Designing an antibody against a ParB N-terminal domain-containing protein

The target, from Rhodospirillales: MKTIDIAIEEIYVPVKSKKNADDARVEAAAEGYIETGKIIPVRVRHDGKRYVLVNGVNRLAALKALGEETITAFLVRAVQH

The starting antibody Fv, numbered sequentially along each chain: VH: EVQLQQSGAELVRPGALVKLSCKASGFSFTRPNTHWVKQRPEQGLEWIGRINPVRGITIYDPKFQGKASITADTSSNTAYLQLSSLTSEDTAVYYCARREVLSGRPAFLYWGQGTSVTVSS VL: DIQMTQSPASLSVSVGETVTITCRASENINNRLAWYQQKQGKSPQLLVYAASNLADGVPSRFSGSGSGTQYSLKINSLQSEDFGNYYCQHYGNNLSLTFGGGTKLEIK

Structure prediction before any mutation:
Amino acid sequence: MKTIDIAIEEIYVPVKSKKNADDARVEAAAEGYIETGKIIPVRVRHDGKRYVLVNGVNRLAALKALGEETITAFLVRAVQH
Amino acid sequence: EVQLQQSGAELVRPGALVKLSCKASGFSFTRPNTHWVKQRPEQGLEWIGRINPVRGITIYDPKFQGKASITADTSSNTAYLQLSSLTSEDTAVYYCARREVLSGRPAFLYWGQGTSVTVSS
Amino acid sequence: DIQMTQSPASLSVSVGETVTITCRASENINNRLAWYQQKQGKSPQLLVYAASNLADGVPSRFSGSGSGTQYSLKINSLQSEDFGNYYCQHYGNNLSLTFGGGTKLEIK
Repeated sequence: MKTIDIAIEEIYVPVKSKKNADDARVEAAAEGYIETGKIIPVRVRHDGKRYVLVNGVNRLAALKALGEETITAFLVRAVQH
Repeated sequence: EVQLQQSGAELVRPGALVKLSCKASGFSFTRPNTHWVKQRPEQGLEWIGRINPVRGITIYDPKFQGKASITADTSSNTAYLQLSSLTSEDTAVYYCARREVLSGRPAFLYWGQGTSVTVSS
Repeated sequence: DIQMTQSPASLSVSVGETVTITCRASENINNRLAWYQQKQGKSPQLLVYAASNLADGVPSRFSGSGSGTQYSLKINSLQSEDFGNYYCQHYGNNLSLTFGGGTKLEIK
């Protein structure tokens, strides 16, 4: 799976995903990114109009807290099933 | 339209302090980060750091920590680069730059015209 | 911190020739690489992003290629307006962005 770089403001975070946010995990993700310069790509899908976050709410929140404009993501292909 | 307009050339003495400005206009992406880049006459381009103007968060290349201070004024869409304790090594052209993130182009598409700083004893 | 090694440092060629400039990263940068052209007294201008995508308005005689740690900019059928300086840049994270040392392209 190839990664793409997406503007963070173009990513919609579903309400259910927001409820899974955890401040301690956000802090750990931010610390790891600052230390290594690397972060595990989030997962998004494209619904034809916008990117929708599938996985990685804490990593997304970490990069937002660090003032990042973009995030690296795997684009999940729309497959029935 | 899309413009990064930088302040005028500076002639300063060693040990002094200078503050450069970069005013942005015409951008459609809300309040993008402003980056600063140094170019010495015989040398290439060096990334200094960047500021997120909304959050006020700065990140610097380690080589410029203690030398550079980047600030922003969101009401005027202006970023600033302050250089302290100037030496001849600080003689350079300084650029501000912004990325084009909405098109999936996270490289520097937009550049200011550059500000020449000359440190002369 | 990722280092970018660009070669050659300078190149003297004639109009109509084909040139290749290379850039090597100290680690895999996953195609997060840009190329810039800078004319005398001007700001840098983006030529290529994501290793191989031409920026808008860039002539098709320019092409970028490579992956991993090895990247190239190729200029086919060099034109007189192509002389100047060229820089590669890693932009894979926003904590440290690194430029190659540059290549001065001069008319022979």

The target site combines strand residues such as Asp5 and Thr70, helix residues such as Glu9, Tyr33, Ile34 and Leu66, and the Gly67–Glu68–Glu69 loop. All structures and binding effects here are computed, not measured. Each design is compared with its parent, the best so far, beginning with a starting design that has no reliable pose.

What does heavy-chain T30Q do in CDR-H1?

Prediction: It is predicted to bind worse. Glutamine offers a longer polar side chain than threonine, but neither design docks convincingly, so contacts cannot explain the decline.

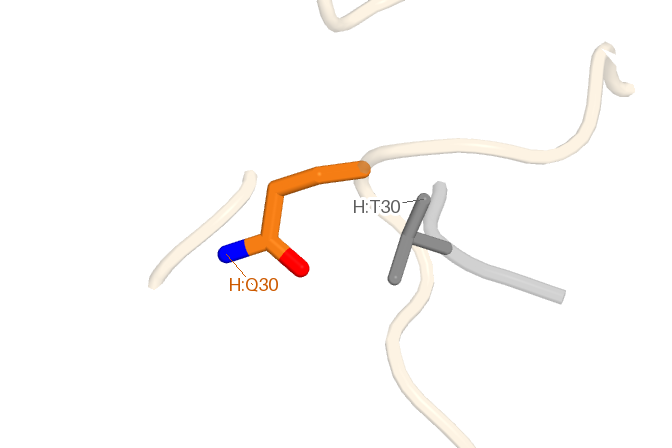
Heavy-chain T30Q, with the old binder overlaid on the new pose and no target residue near enough to draw; close-ups show old side chains gray, new ones orange and target residues blue. The close-ups each come from a single predicted structure, whose polar contacts are dashed; the discussion ignores those that don't recur across predictions.

How about light-chain R32H in CDR-L1?

Prediction: Predicted affinity decreases. Histidine is shorter than arginine and mostly uncharged, but without a reliable pose, no particular contact can be blamed.

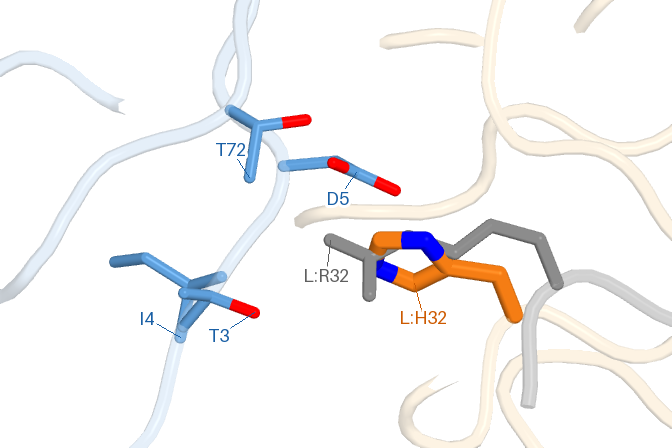
Light-chain R32H with target Thr3, Ile4, Asp5 and Thr72.

What happens when heavy-chain V54K, I57V and P106Q join light-chain N94S?

Prediction: The modelled interaction gets much stronger, and this design becomes the parent. A defined pose emerges. Heavy-chain Gln106 hydrogen-bonds to and lies against target Asp5 and Thr70, heavy-chain Val57 rests on target Leu66, and light-chain Ser94 hydrogen-bonds to target Glu68. Heavy-chain Lys54 makes no lasting contact. Hydrogen-bond donors plausibly suit this acidic surface, though no mutation can be credited alone.

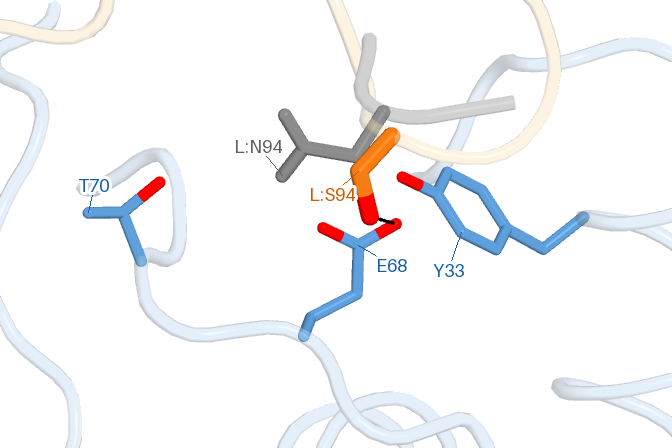
Light-chain N94S with target Tyr33, Glu68 and Thr70.

Suppose we combine heavy-chain N33E with light-chain S94R and L95I?

Prediction: The combination is predicted to be very damaging, and the pose becomes uncertain. In the parent, heavy-chain Asn33 hydrogen-bonds to target Gly67 and Glu69, light-chain Ser94 engages target Glu68, and light-chain Leu95 sits against target Tyr33 and Ile34. Glutamate beside an acidic loop is one suspect, but the effects cannot be separated.

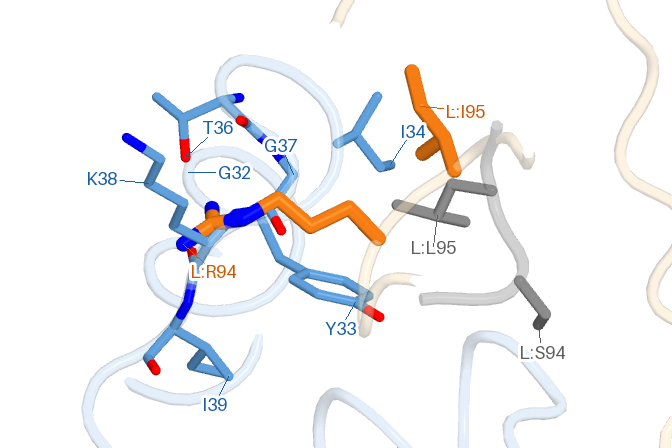
Light-chain S94R and L95I overlaid on the parent's pose, with target Tyr33, Ile34 and Lys38.

What follows from heavy-chain V101K and Q106F with light-chain L95F?

Prediction: Predicted affinity decreases sharply, leaving no dependable pose. Lysine might seem a match for target Glu69, which heavy-chain Val101 touches. However, phenylalanine cannot reproduce the side-chain hydrogen bonding of heavy-chain Gln106, and it adds bulk at light-chain 95.

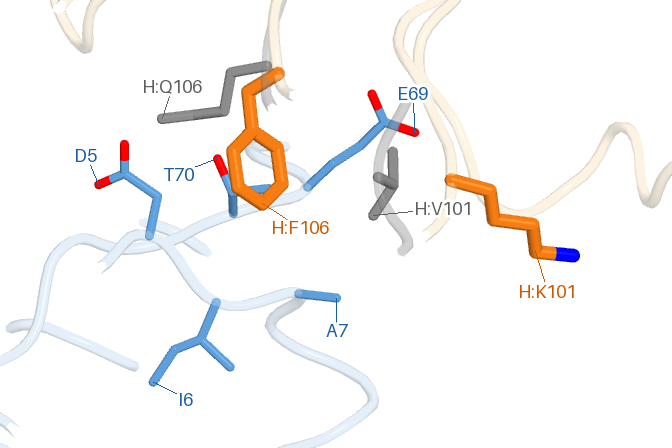
Heavy-chain Q106F and V101K overlaid on the parent's pose, with target Asp5, Glu69 and Thr70.

How do heavy-chain N52F and G104D fare with light-chain S94P and L95K?

Prediction: This design is predicted to bind far worse and has no clear pose. Heavy-chain Asn52 loses the amide suited to the backbone of target Gly67, and aspartate replaces a glycine that grazes target Asp5. In the light chain, proline removes donors for target Glu68, while lysine brings charge to the greasy patch of target Tyr33 and Ile34. Any of these could contribute.

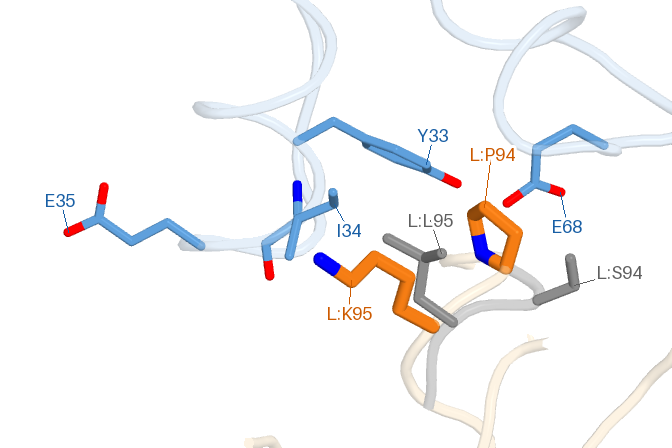
Light-chain L95K and S94P overlaid on the parent's pose, with target Tyr33, Ile34 and Glu68.

What does the charge reversal R99E do in heavy-chain CDR-H3?

Prediction: It is predicted to be severely harmful. Arg99 only brushes target Glu68, Glu69 and Thr70, yet replacing it leaves the docking uncertain. Charge acts beyond direct contact, so attraction to the acidic loop probably turns into repulsion.

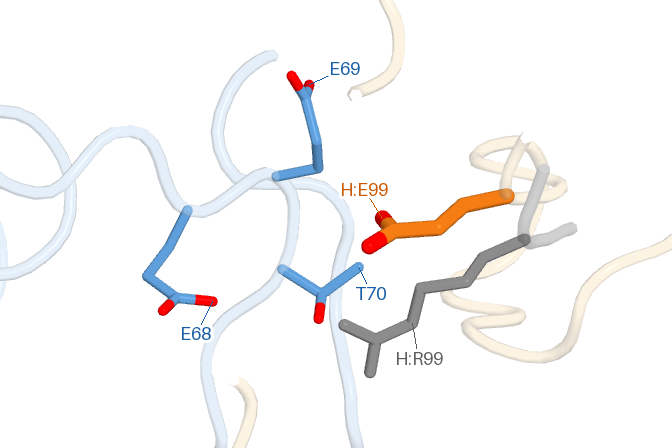
Heavy-chain R99E with target Glu68, Glu69 and Thr70.

What if heavy-chain V101I accompanies light-chain R32F, S94A and L95G?

Prediction: The modelled interaction gets much weaker, with no settled pose. Isoleucine adds little bulk beside target Glu69, but the light chain gives up more: Arg32's salt bridge to target Asp5 and hydrogen bond to target Thr72, Ser94's hydroxyl, and Leu95's nonpolar side chain. Those losses may well add up.

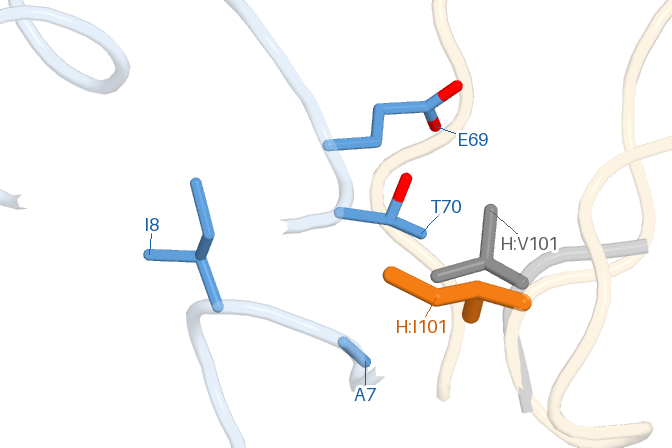
Heavy-chain V101I overlaid on the parent's pose, with target Ala7, Ile8, Glu69 and Thr70.

Where do heavy-chain N52L and I59V with light-chain L95I take us?

Prediction: Predicted affinity decreases steeply, and the pose is again unreliable. Heavy-chain Ile59 only skims target Leu66, and light-chain 95 stays hydrophobic. Leucine resembles heavy-chain Asn52 in shape but lacks its amide for bonding to target Gly67, a plausible though unisolated cause.

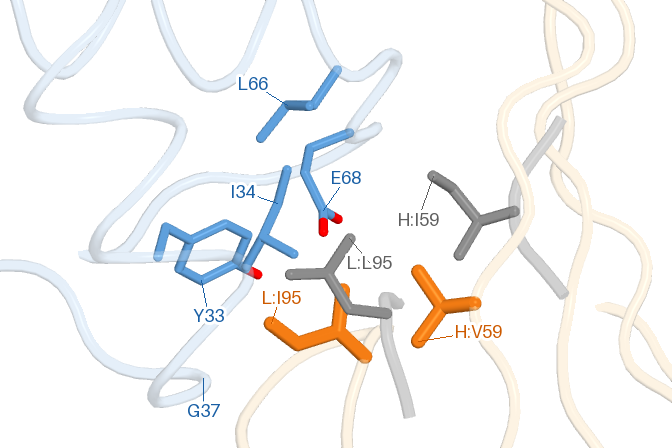
Light-chain L95I and heavy-chain I59V with target Tyr33, Ile34 and Leu66.

And heavy-chain N33S, R50S and L102P together with light-chain S94L?

Prediction: The set is predicted to be highly damaging, and no convincing pose remains. Serine may be too short to reach the backbone of target Gly67 and Leu66 as heavy-chain Asn33 and Arg50 do. Proline constrains CDR-H3 where Leu102 grazes target Glu10, and light-chain Leu94 offers target Glu68 no hydroxyl.

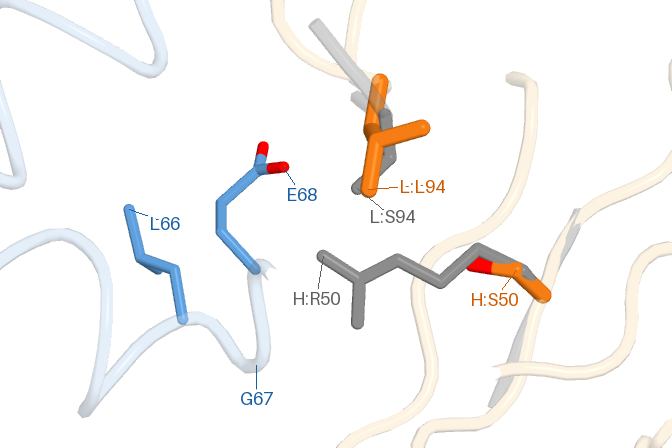
Light-chain S94L and heavy-chain R50S overlaid on the parent's pose, with target Leu66, Gly67 and Glu68.

What is the effect of light-chain Y91S in CDR-L3?

Prediction: It is predicted to be strongly advantageous, giving a new parent. Neither tyrosine nor serine holds a contact with the target. Elsewhere, heavy-chain Thr30 gains a hydrogen bond to target Glu9, and heavy-chain Leu102 settles against target Glu10. Removing the ring may let the loops rearrange, although the contacts do not show how.

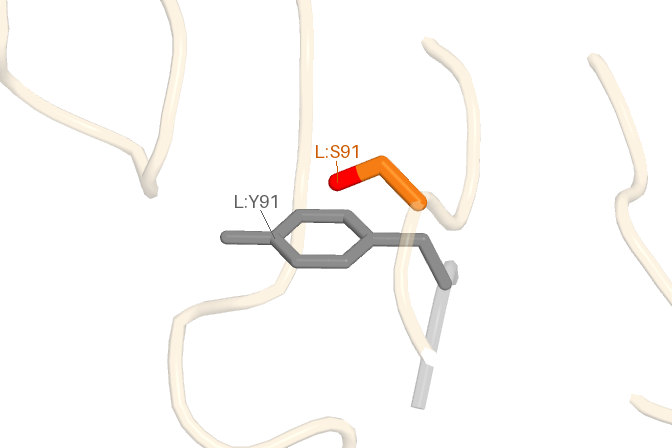
Light-chain Y91S, with no target residue near enough to draw.

What about heavy-chain F29I in CDR-H1?

Prediction: It is predicted to be tolerated, with essentially no change, so the parent stays. Both side chains are hydrophobic, and neither steadily touches the target.

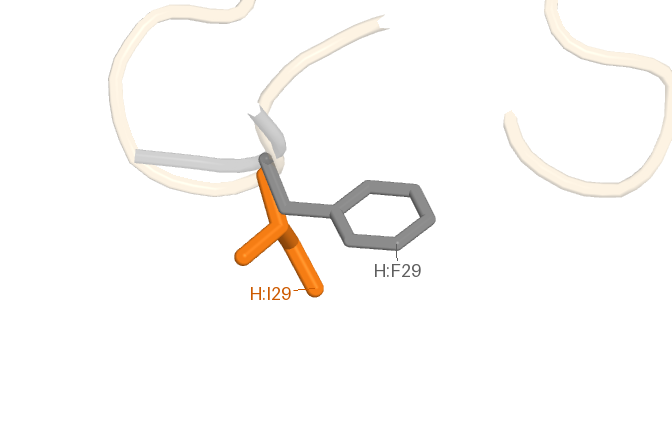
Heavy-chain F29I, with no target residue near enough to draw.

How do heavy-chain R50S and L102H work with light-chain L95W?

Prediction: The design is predicted to bind much worse. Heavy-chain His102 still touches target Glu10, light-chain Trp95 covers target Ile34 as well as Tyr33, and heavy-chain His35 and Arg99 gain polar contacts with target Glu69. But heavy-chain Ser50 loses arginine's salt bridge to target Glu68 and its hydrogen bonds to the backbone of target Leu66 and Gly67. Heavy-chain Thr30 also loses its bond to target Glu9. Both designs containing R50S fare badly, implicating that mutation without isolating it.

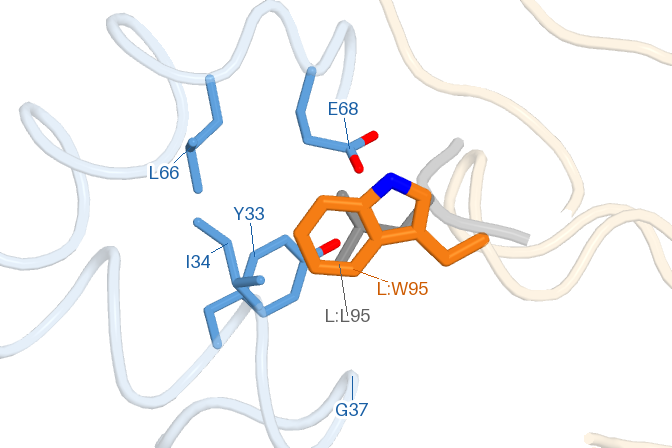
Light-chain L95W with target Tyr33, Ile34 and Leu66.

What comes of heavy-chain T30V with light-chain N30D and N93L?

Prediction: Predicted affinity increases, and this becomes the parent. Light-chain Leu93 trades asparagine's hydrogen bond to the backbone of target Gly37 for packing that extends from target Tyr33 to Leu63 and Glu68, plausibly a better hydrophobic fit. Heavy-chain Val30 stays against target Glu9 without the hydrogen bond, while light-chain Asp30 newly brushes target Lys2 and Thr3.

Other contacts shift too. Heavy-chain Gly104 pairs backbone to backbone with target Asp5, and heavy-chain Arg105 and light-chain Arg32 hydrogen-bond to target Thr3. Contacts with target Thr72 (light-chain Arg32), Thr70 (heavy-chain Val101) and Glu10 (heavy-chain Leu102) disappear. Credit belongs to the combination.

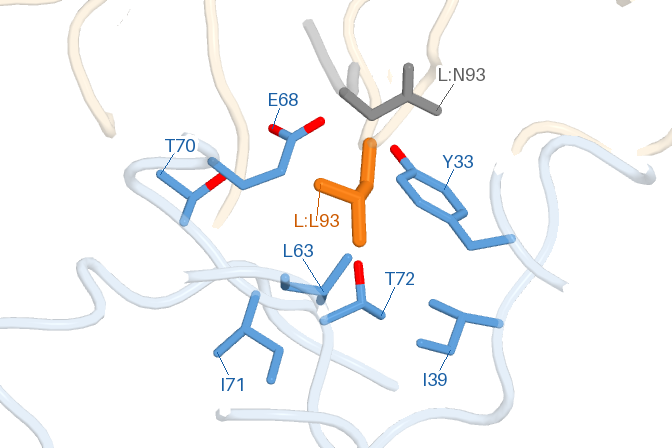
Light-chain N93L with target Tyr33, Leu63 and Glu68.

What does heavy-chain N33R do beside the acidic loop?

Prediction: The modelled interaction gets far weaker, and the pose loses its definition. Asn33 hydrogen-bonds to the backbone of target Gly67 and, through its own backbone, to target Glu69. Designs with glutamate or serine here also fare badly, suggesting that asparagine's size and bonding geometry matter more than charge.

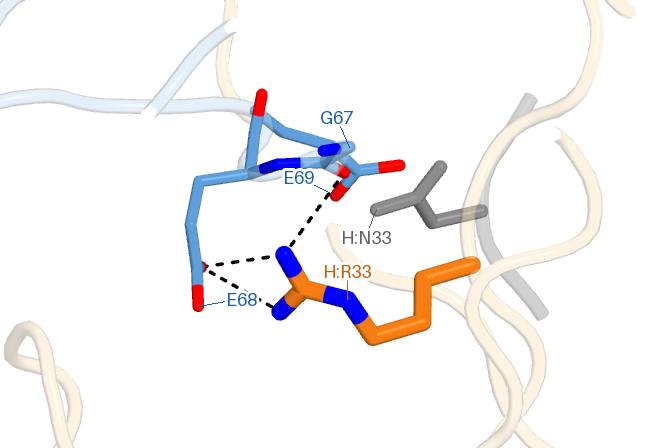
Heavy-chain N33R with target Gly67, Glu68 and Glu69.

The best design carries heavy-chain T30V, V54K, I57V and P106Q with light-chain N30D, Y91S, N93L and N94S. It is predicted to bind far better than the start, with a confidently modelled interface.

Its sequence: VH: EVQLQQSGAELVRPGALVKLSCKASGFSFVRPNTHWVKQRPEQGLEWIGRINPKRGVTIYDPKFQGKASITADTSSNTAYLQLSSLTSEDTAVYYCARREVLSGRQAFLYWGQGTSVTVSS VL: DIQMTQSPASLSVSVGETVTITCRASENIDNRLAWYQQKQGKSPQLLVYAASNLADGVPSRFSGSGSGTQYSLKINSLQSEDFGNYYCQHSGLSLSLTFGGGTKLEIK

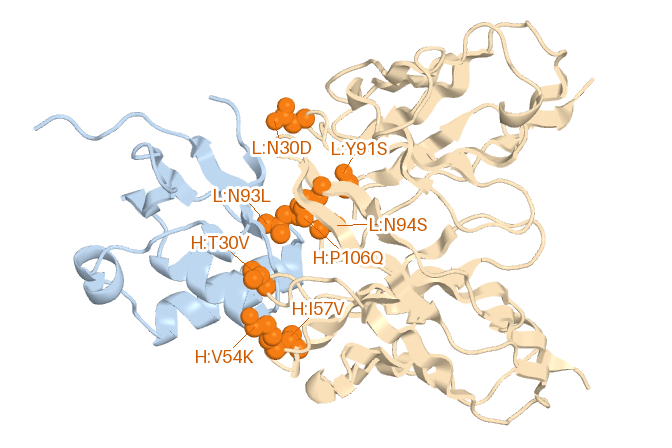
The final complex, with the target pale blue, the binder pale orange and side chains that differ from the start as orange spheres.

So what does this target want? Around its Leu66–Glu69 segment, the predictions favor compact amides at heavy-chain 33 and 52 and arginines at heavy-chain 50 and 99. Along its Thr3–Asp5 stretch, they favor heavy-chain Gly104, Arg105 and Gln106 with light-chain Arg32, supplying hydrogen bonds and positive charge. Salt bridges also join heavy-chain Arg31 to target Glu9 and light-chain Glu27 to target Lys38.

For nonpolar packing, they favor leucines at light-chain 93 and 95 around target Tyr33 and valine at heavy-chain 57 against target Leu66, with small serine at light-chain 91 away from direct contact. They argue against negative charge facing the acidic loop, arginine in place of heavy-chain Asn33 and, less certainly because these mutations come in groups, removing the polar side chains at heavy-chain 50, 52 and 106 or light-chain 94.